Nanobody mutations against a ChrR-like cupin protein

A phenylalanine on a target loop stood out at this site, with side chains from all three CDRs of the starting nanobody gathered around its ring. The target was a ChrR-like cupin domain-containing protein from Arcobacteraceae.

Target sequence: MQLANFNGIVSNLLDNITPVEITKGVSQYILWKNNDGKLTAIYKFEKNSKLPFLDEHNLFDEHIFVISGVFNDGNKKYKEGSFIINPKGTSHIPQSEEGCTILVTNE

Starting nanobody: EVQLLESGGGLVQPGGSLRLSCAASGFTVSSYKMSWVRQAPGKGPEWVSGINDGSGSAYYARSVEGRFTISRDNSKNTLYLQMNSLRAEDTAVYYCAKYPKKMSMNQLWKFDHRGQGTLVTVSS

Here is the predicted structure of the unmutated complex.
Amino acid sequence: MQLANFNGIVSNLLDNITPVEITKGVSQYILWKNNDGKLTAIYKFEKNSKLPFLDEHNLFDEHIFVISGVFNDGNKKYKEGSFIINPKGTSHIPQSEEGCTILVTNE
Amino acid sequence: EVQLLESGGGLVQPGGSLRLSCAASGFTVSSYKMSWVRQAPGKGPEWVSGINDGSGSAYYARSVEGRFTISRDNSKNTLYLQMNSLRAEDTAVYYCAKYPKKMSMNQLWKFDHRGQGTLVTVSS
Repeated sequence: MQLANFNGIVSNLLDNITPVEITKGVSQYILWKNNDGKLTAIYKFEKNSKLPFLDEHNLFDEHIFVISGVFNDGNKKYKEGSFIINPKGTSHIPQSEEGCTILVTNE
Repeated sequence: EVQLLESGGGLVQPGGSLRLSCAASGFTVSSYKMSWVRQAPGKGPEWVSGINDGSGSAYYARSVEGRFTISRDNSKNTLYLQMNSLRAEDTAVYYCAKYPKKMSMNQLWKFDHRGQGTLVTVSS
């Protein structure tokens, strides 16, 4: 007899994830992704780091929670504890002068 | 019809150099963000380098920064990857990739086209 997996629980520990370094100072820790391209990830920005291209949200809304530091989207700065929804069709250039860690989900 | 054809791979000793080419047809290379992605045997794909549309400003994964240079020749509609100071861990099939007009840091792996790849083997 084989029991079905009823809950589909996925878990990860950040310390066990090898990051993808997009550029010097900008690291992506993928916690989960699906075949449609939706993502749950941690991004770490070192001091004075900046995404080297325009981040354009063409497929999904982007939800951001600022875990620590100050997230700068190129227009506005968001301190630790901020929650941001970037609707589909928006764009920005993620960066941080003092460094930050953010949680990102696609909806 | 969009096509990408990688070439220039081969066997090289550690410390050596290779230049990869990606001949593009069906679109203008300078109008889209392009990248090189590599896949070592038995491993998942690794993003290597990207070049922005328009300006052509370049960016690199930490593992290759200072050793690799991405570039394009718009008159030949061709993307290049100059690889210097090659190491055994650079052994992989290298693919060039075309992104849609709009690209997000959340979908680096959702390119709309890639080529068949060219094998680079770094071996003593």

Numbering runs sequentially along each chain, without an antibody scheme. All structures and binding effects here were predicted by computation, and none was measured.

That phenylalanine, target F53, touched binder K33 in CDR1, Y59 in CDR2, and M103, M105 and L108 in CDR3. CDR3 also ran along target D55, E56 and N58 and reached the strands carrying L39 and Y43. Each variant was made from, and compared with, the best design so far, initially the starting nanobody.

1. M105->F changed a CDR3 methionine that lay among target Y43, L51, F53, D55 and P94, its backbone hydrogen-bonded to Q28, Y43 and D55. The variant came out far behind in the prediction and was dropped. No reliable binding pose emerged. A rigid ring probably could not follow the shape of a pocket that accepted a slim, flexible chain.

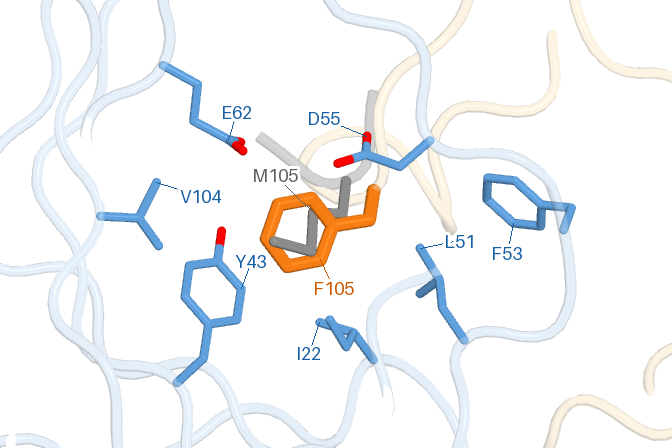
Binder M105->F near target Y43, L51, F53 and D55, with the old side chain gray, the new one orange and target residues blue. Dashes in these pictures mark polar contacts in a single prediction; only those that persist from model to model count as bonds in the text.

2. N52->V/M105->H altered the same methionine along with a CDR2 asparagine that hydrogen-bonded to the backbone of target P52. The pair was predicted to diminish binding greatly, and the nanobody could not be placed with confidence. Valine has no side-chain hydrogen-bonding group, and histidine is rigid and polar for a largely hydrophobic pocket, so either could have been responsible.

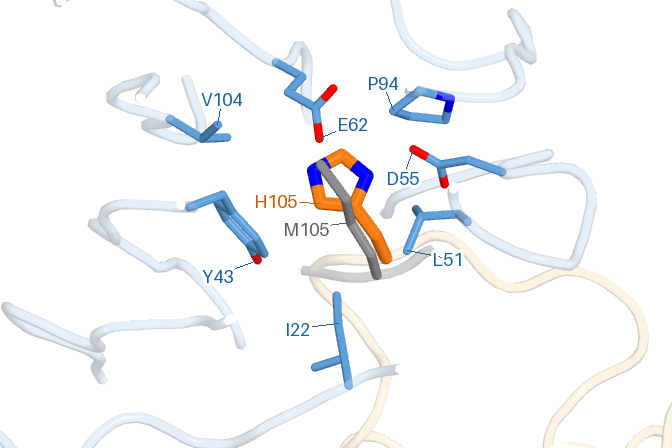
Binder M105->H with target Y43, L51, D55 and P94.

3. Y59->S replaced the CDR2 tyrosine resting against target P52 and F53. In the prediction it fell far behind the starting design. There was no dependable pose to inspect, but serine was presumably too short to cover the proline and phenylalanine rings as tyrosine had.

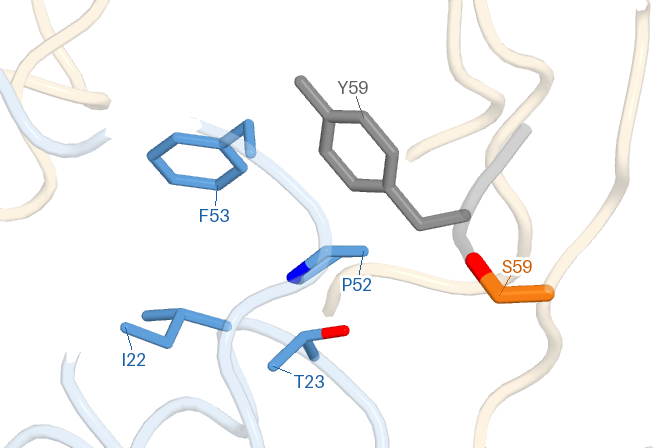
Binder Y59->S beside target I22, T23, P52 and F53.

4. K33->F exchanged the CDR1 lysine that leaned on target F53. Predicted binding diminished sharply, leaving the arrangement of the complex uncertain. Two aromatic rings can stack well, but the space around target F53 may have been too crowded to admit another.

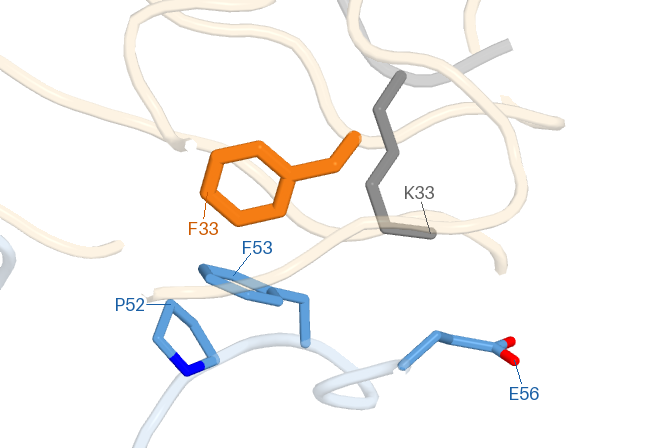
Binder K33->F with target P52, F53 and E56.

5. K102->D/M105->W combined a change at the pocket methionine with one at a CDR3 lysine, which touched target E56 and N58 and hydrogen-bonded to N58 through its backbone. This variant came out far behind in the prediction, with no trustworthy pose. Tryptophan may have overfilled the pocket and aspartate may have repelled target E56, but their effects were not separated here.

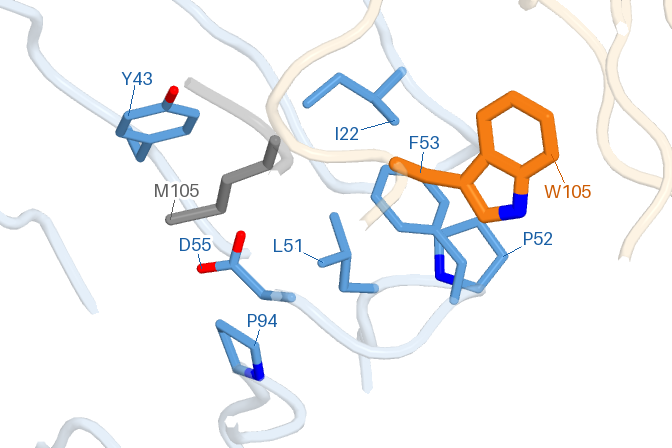
Binder M105->W, laid onto the earlier design's pose, with target Y43, L51, F53 and P94.

6. N106->Q lengthened a CDR3 amide that touched target L39 and hydrogen-bonded to Y43 and E62. The mutation was predicted to boost binding and was carried forward. Glutamine gave up target E62 but kept the bond to Y43, added bonds to the L39 backbone and target N106, and lay against L39, Y43 and V104. The extra methylene apparently let it reach further across the strands. That seemed to outweigh the loss of binder Q107's hydrogen bonds and of binder L108's contact with target I22.

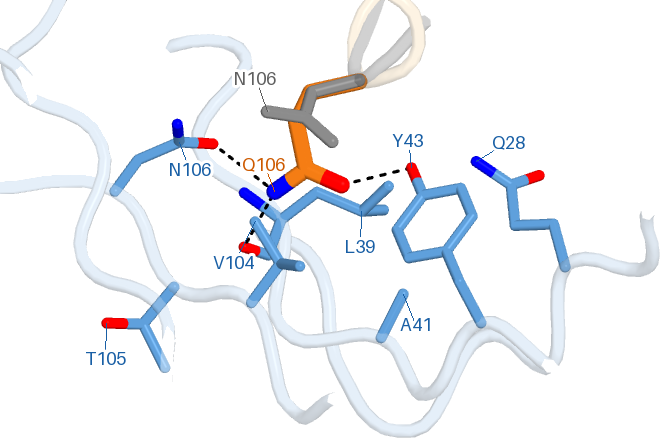
Binder N106->Q among target L39, Y43, V104 and N106.

7. K102->R/K110->D changed two CDR3 lysines, the first beside target E56 and N58, the second by then touching target L59. The variant came out ahead in the prediction and became the best design so far. R102 still lay against target E56 and N58, without the backbone bond, while D110 formed a salt bridge with target K33. Binder S104 traded its bond to target D55 for a backbone bond to E56. The new charge pair was a plausible source of the gain, although neither mutation was tested alone.

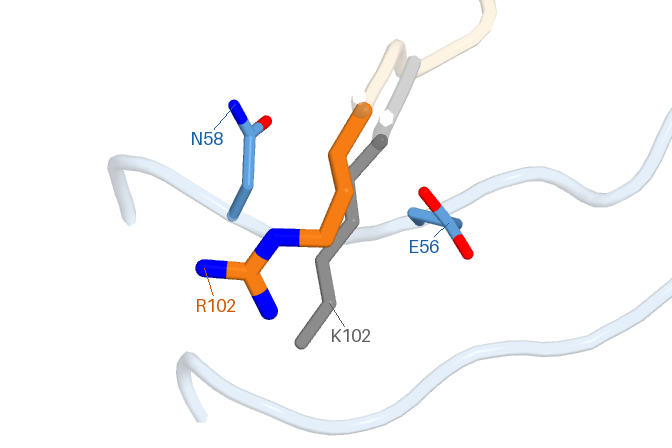
Binder K102->R next to target E56 and N58.

8. M105->W, this time alone, replaced a methionine that held its original contacts and now also touched target V104. It was predicted to diminish binding severely, and no convincing pose was found. Tryptophan was thus enough by itself to disrupt the modelled complex, which again suggested a pocket unsuited to rings.

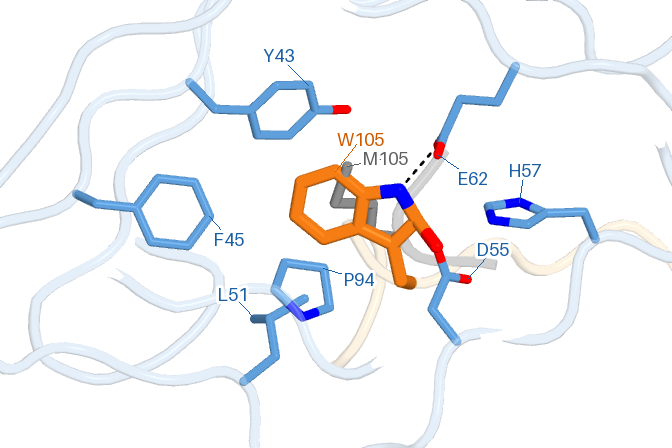
Binder M105->W with target Y43, L51, D55 and P94.

9. S104->N enlarged a CDR3 serine whose backbone paired with that of target E56. The prediction put it far behind the best design so far. Asparagine touched target D55 and E56 and hydrogen-bonded to the E56 backbone, while binder M105 lost target V104 and binder Y59 lost target I22. The larger side chain may have shifted the loop, but these modest changes did not fully explain so large a drop.

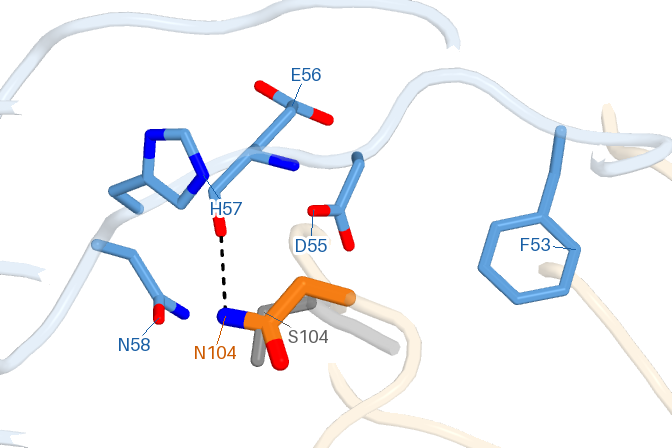
Binder S104->N alongside target F53, D55, E56 and N58.

10. L108->R replaced a CDR3 leucine that only grazed target V20, I22 and Q28. The variant came out about level in the prediction and was not kept. Arginine lay against target I22 and F53 and bonded to the I22 backbone. In the binder framework, E65 gained a salt bridge with target K24 while R62 lost one with target E21, so gains and losses may have cancelled.

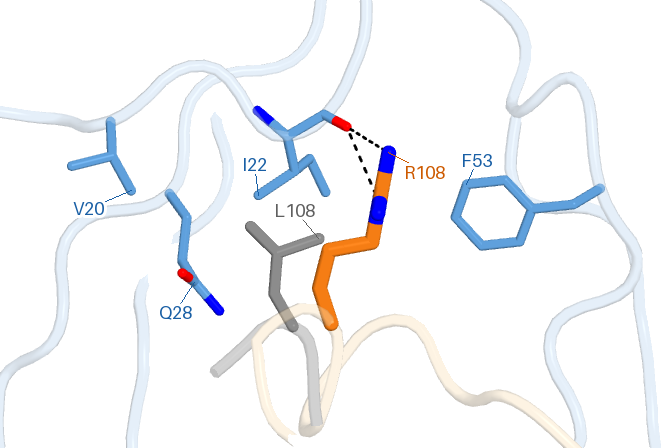
Binder L108->R near target V20, I22, Q28 and F53.

11. S57->K/Y59->L changed a CDR2 serine with no lasting target contact and the tyrosine then touching target I22, P52 and F53. Together they were predicted to diminish binding heavily, and the pose became unreliable. Loss of the flat tyrosine ring would fit variant 3, though the added lysine could also have contributed.

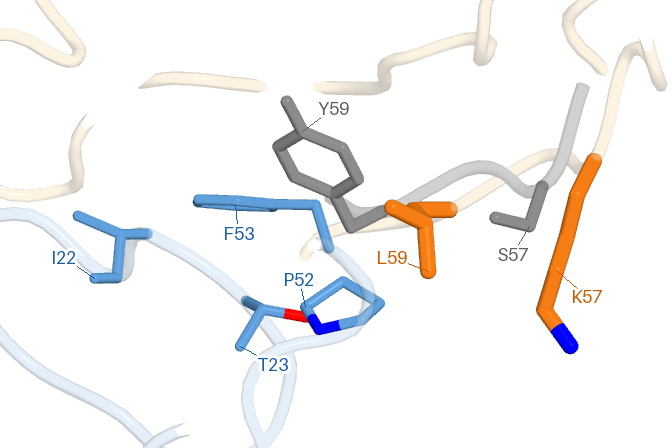
Binder S57->K/Y59->L with target I22, T23, P52 and F53.

12. K33->R/Y59->H altered the same tyrosine and the CDR1 lysine, both neighbours of target F53. This pair landed far behind in the prediction. R33 merely brushed target L54, and H59 hydrogen-bonded to the P52 backbone without the tyrosine's packing. Binder L108 picked up target I22 and F53, but binder M105 lost target Q28 and V104. The withdrawal of both mutated residues from F53 was a likely cause, with the share of each unknown.

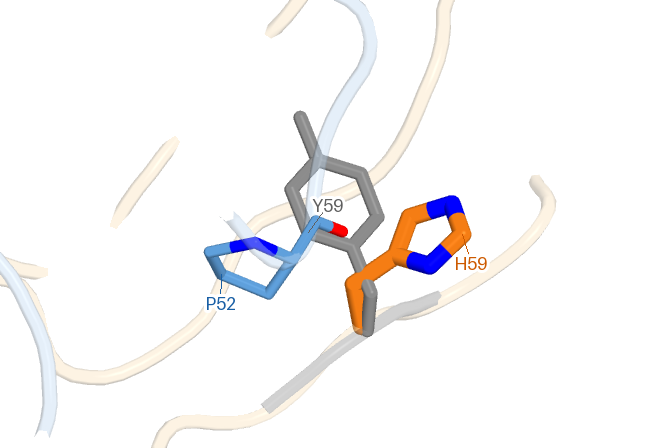
Binder Y59->H beside target P52, with the old binder laid onto the new pose.

13. L108->F returned to the leucine lying loosely by target V20, I22 and Q28. It was predicted to boost binding, making this the best design so far. The ring settled against target I22 and F53. Binder W47 gained contact with target T23 and binder E65 formed a salt bridge with K24, while some contacts lapsed, including the backbone bond from binder S104 to target E56. Arginine had reached the same hydrophobic patch without a net gain, perhaps because covering it with a charged group carried a cost that phenylalanine avoided.

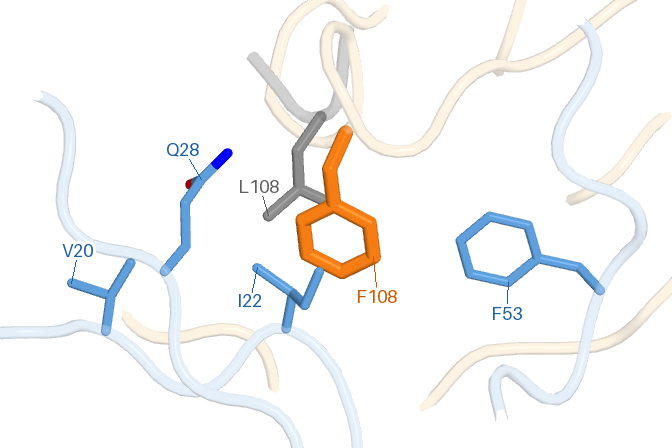
Binder L108->F near target V20, I22, Q28 and F53.

14. Q106->S shortened the glutamine that spanned target L39, Y43, V104 and N106. The variant came out behind in the prediction and was set aside. Serine still touched target L39 and hydrogen-bonded to target N106, but lost Y43, V104 and the bond to the L39 backbone. It seemed suitably polar but too short to bridge the strands.

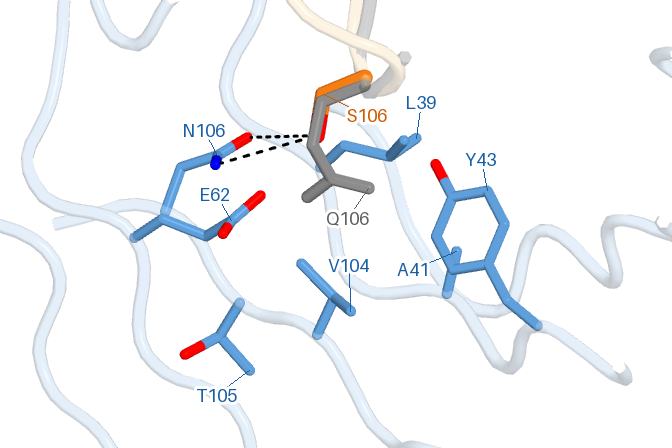
Binder Q106->S among target L39, Y43, V104 and N106.

15. R102->H replaced the arginine that lay along target E56 and N58, by then with a hydrogen bond to N58. Predicted binding was essentially unchanged, and arginine stayed. Histidine touched the same target residues and bonded to E56 instead, suggesting that a full positive charge was not essential here.

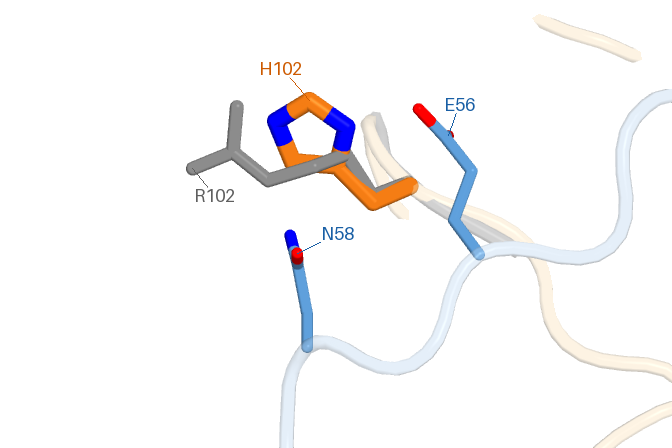
Binder R102->H next to target E56 and N58.

16. Q106->L put a nonpolar side chain in place of the glutamine bonded to target Y43, N106 and the L39 backbone. It was predicted to diminish binding by a wide margin. Leucine touched target Y43, V104, T105 and N106, but hydrogen-bonded only through its backbone, to Y43. Binder W47 and E65 also lost target T23 and K24. Hydrophobic contact apparently could not stand in for the amide's bonds, consistent with the milder loss for serine.

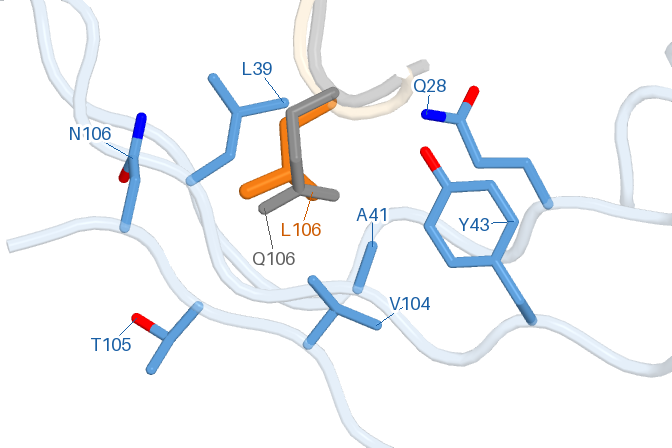
Binder Q106->L among target Y43, V104, T105 and N106.

The best design overall was variant 13, which carried K102->R/N106->Q/L108->F/K110->D. It came out far ahead of the starting nanobody in the prediction, with a confidently modelled interface.

Final sequence: EVQLLESGGGLVQPGGSLRLSCAASGFTVSSYKMSWVRQAPGKGPEWVSGINDGSGSAYYARSVEGRFTISRDNSKNTLYLQMNSLRAEDTAVYYCAKYPKRMSMQQFWDFDHRGQGTLVTVSS

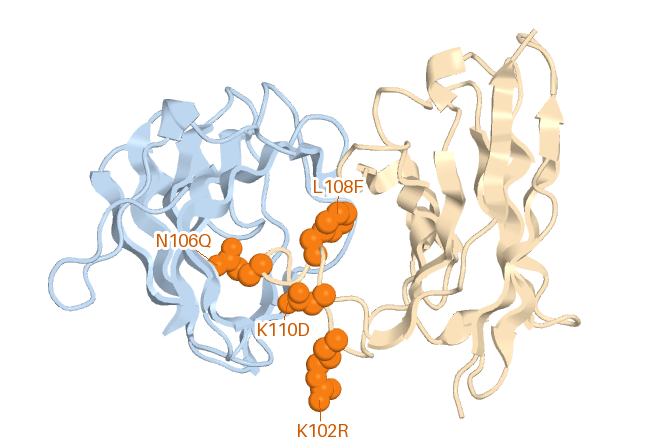
The whole final complex, with the target pale blue, the binder pale orange and side chains that differ from the start as orange spheres.

Against this target, the predictions favored an interface carried mainly by CDR3. They preferred flexible methionine at binder position 105, in the pocket lined by target Y43, L51, F53 and P94, with a small serine beside it at 104. At binder 106 they favored a polar side chain long enough to bond to target Y43, N106 and the L39 backbone, as glutamine did. Around target F53, they favored keeping binder K33 and Y59 and adding phenylalanine at 108, where it also covered target I22. Aspartate at binder 110, facing target K33, was favored together with arginine at 102, where histidine served about equally well.

The predictions argued against rings at binder 105 or 33, asparagine at 104, a short or nonpolar residue at 106, and giving up the tyrosine at 59.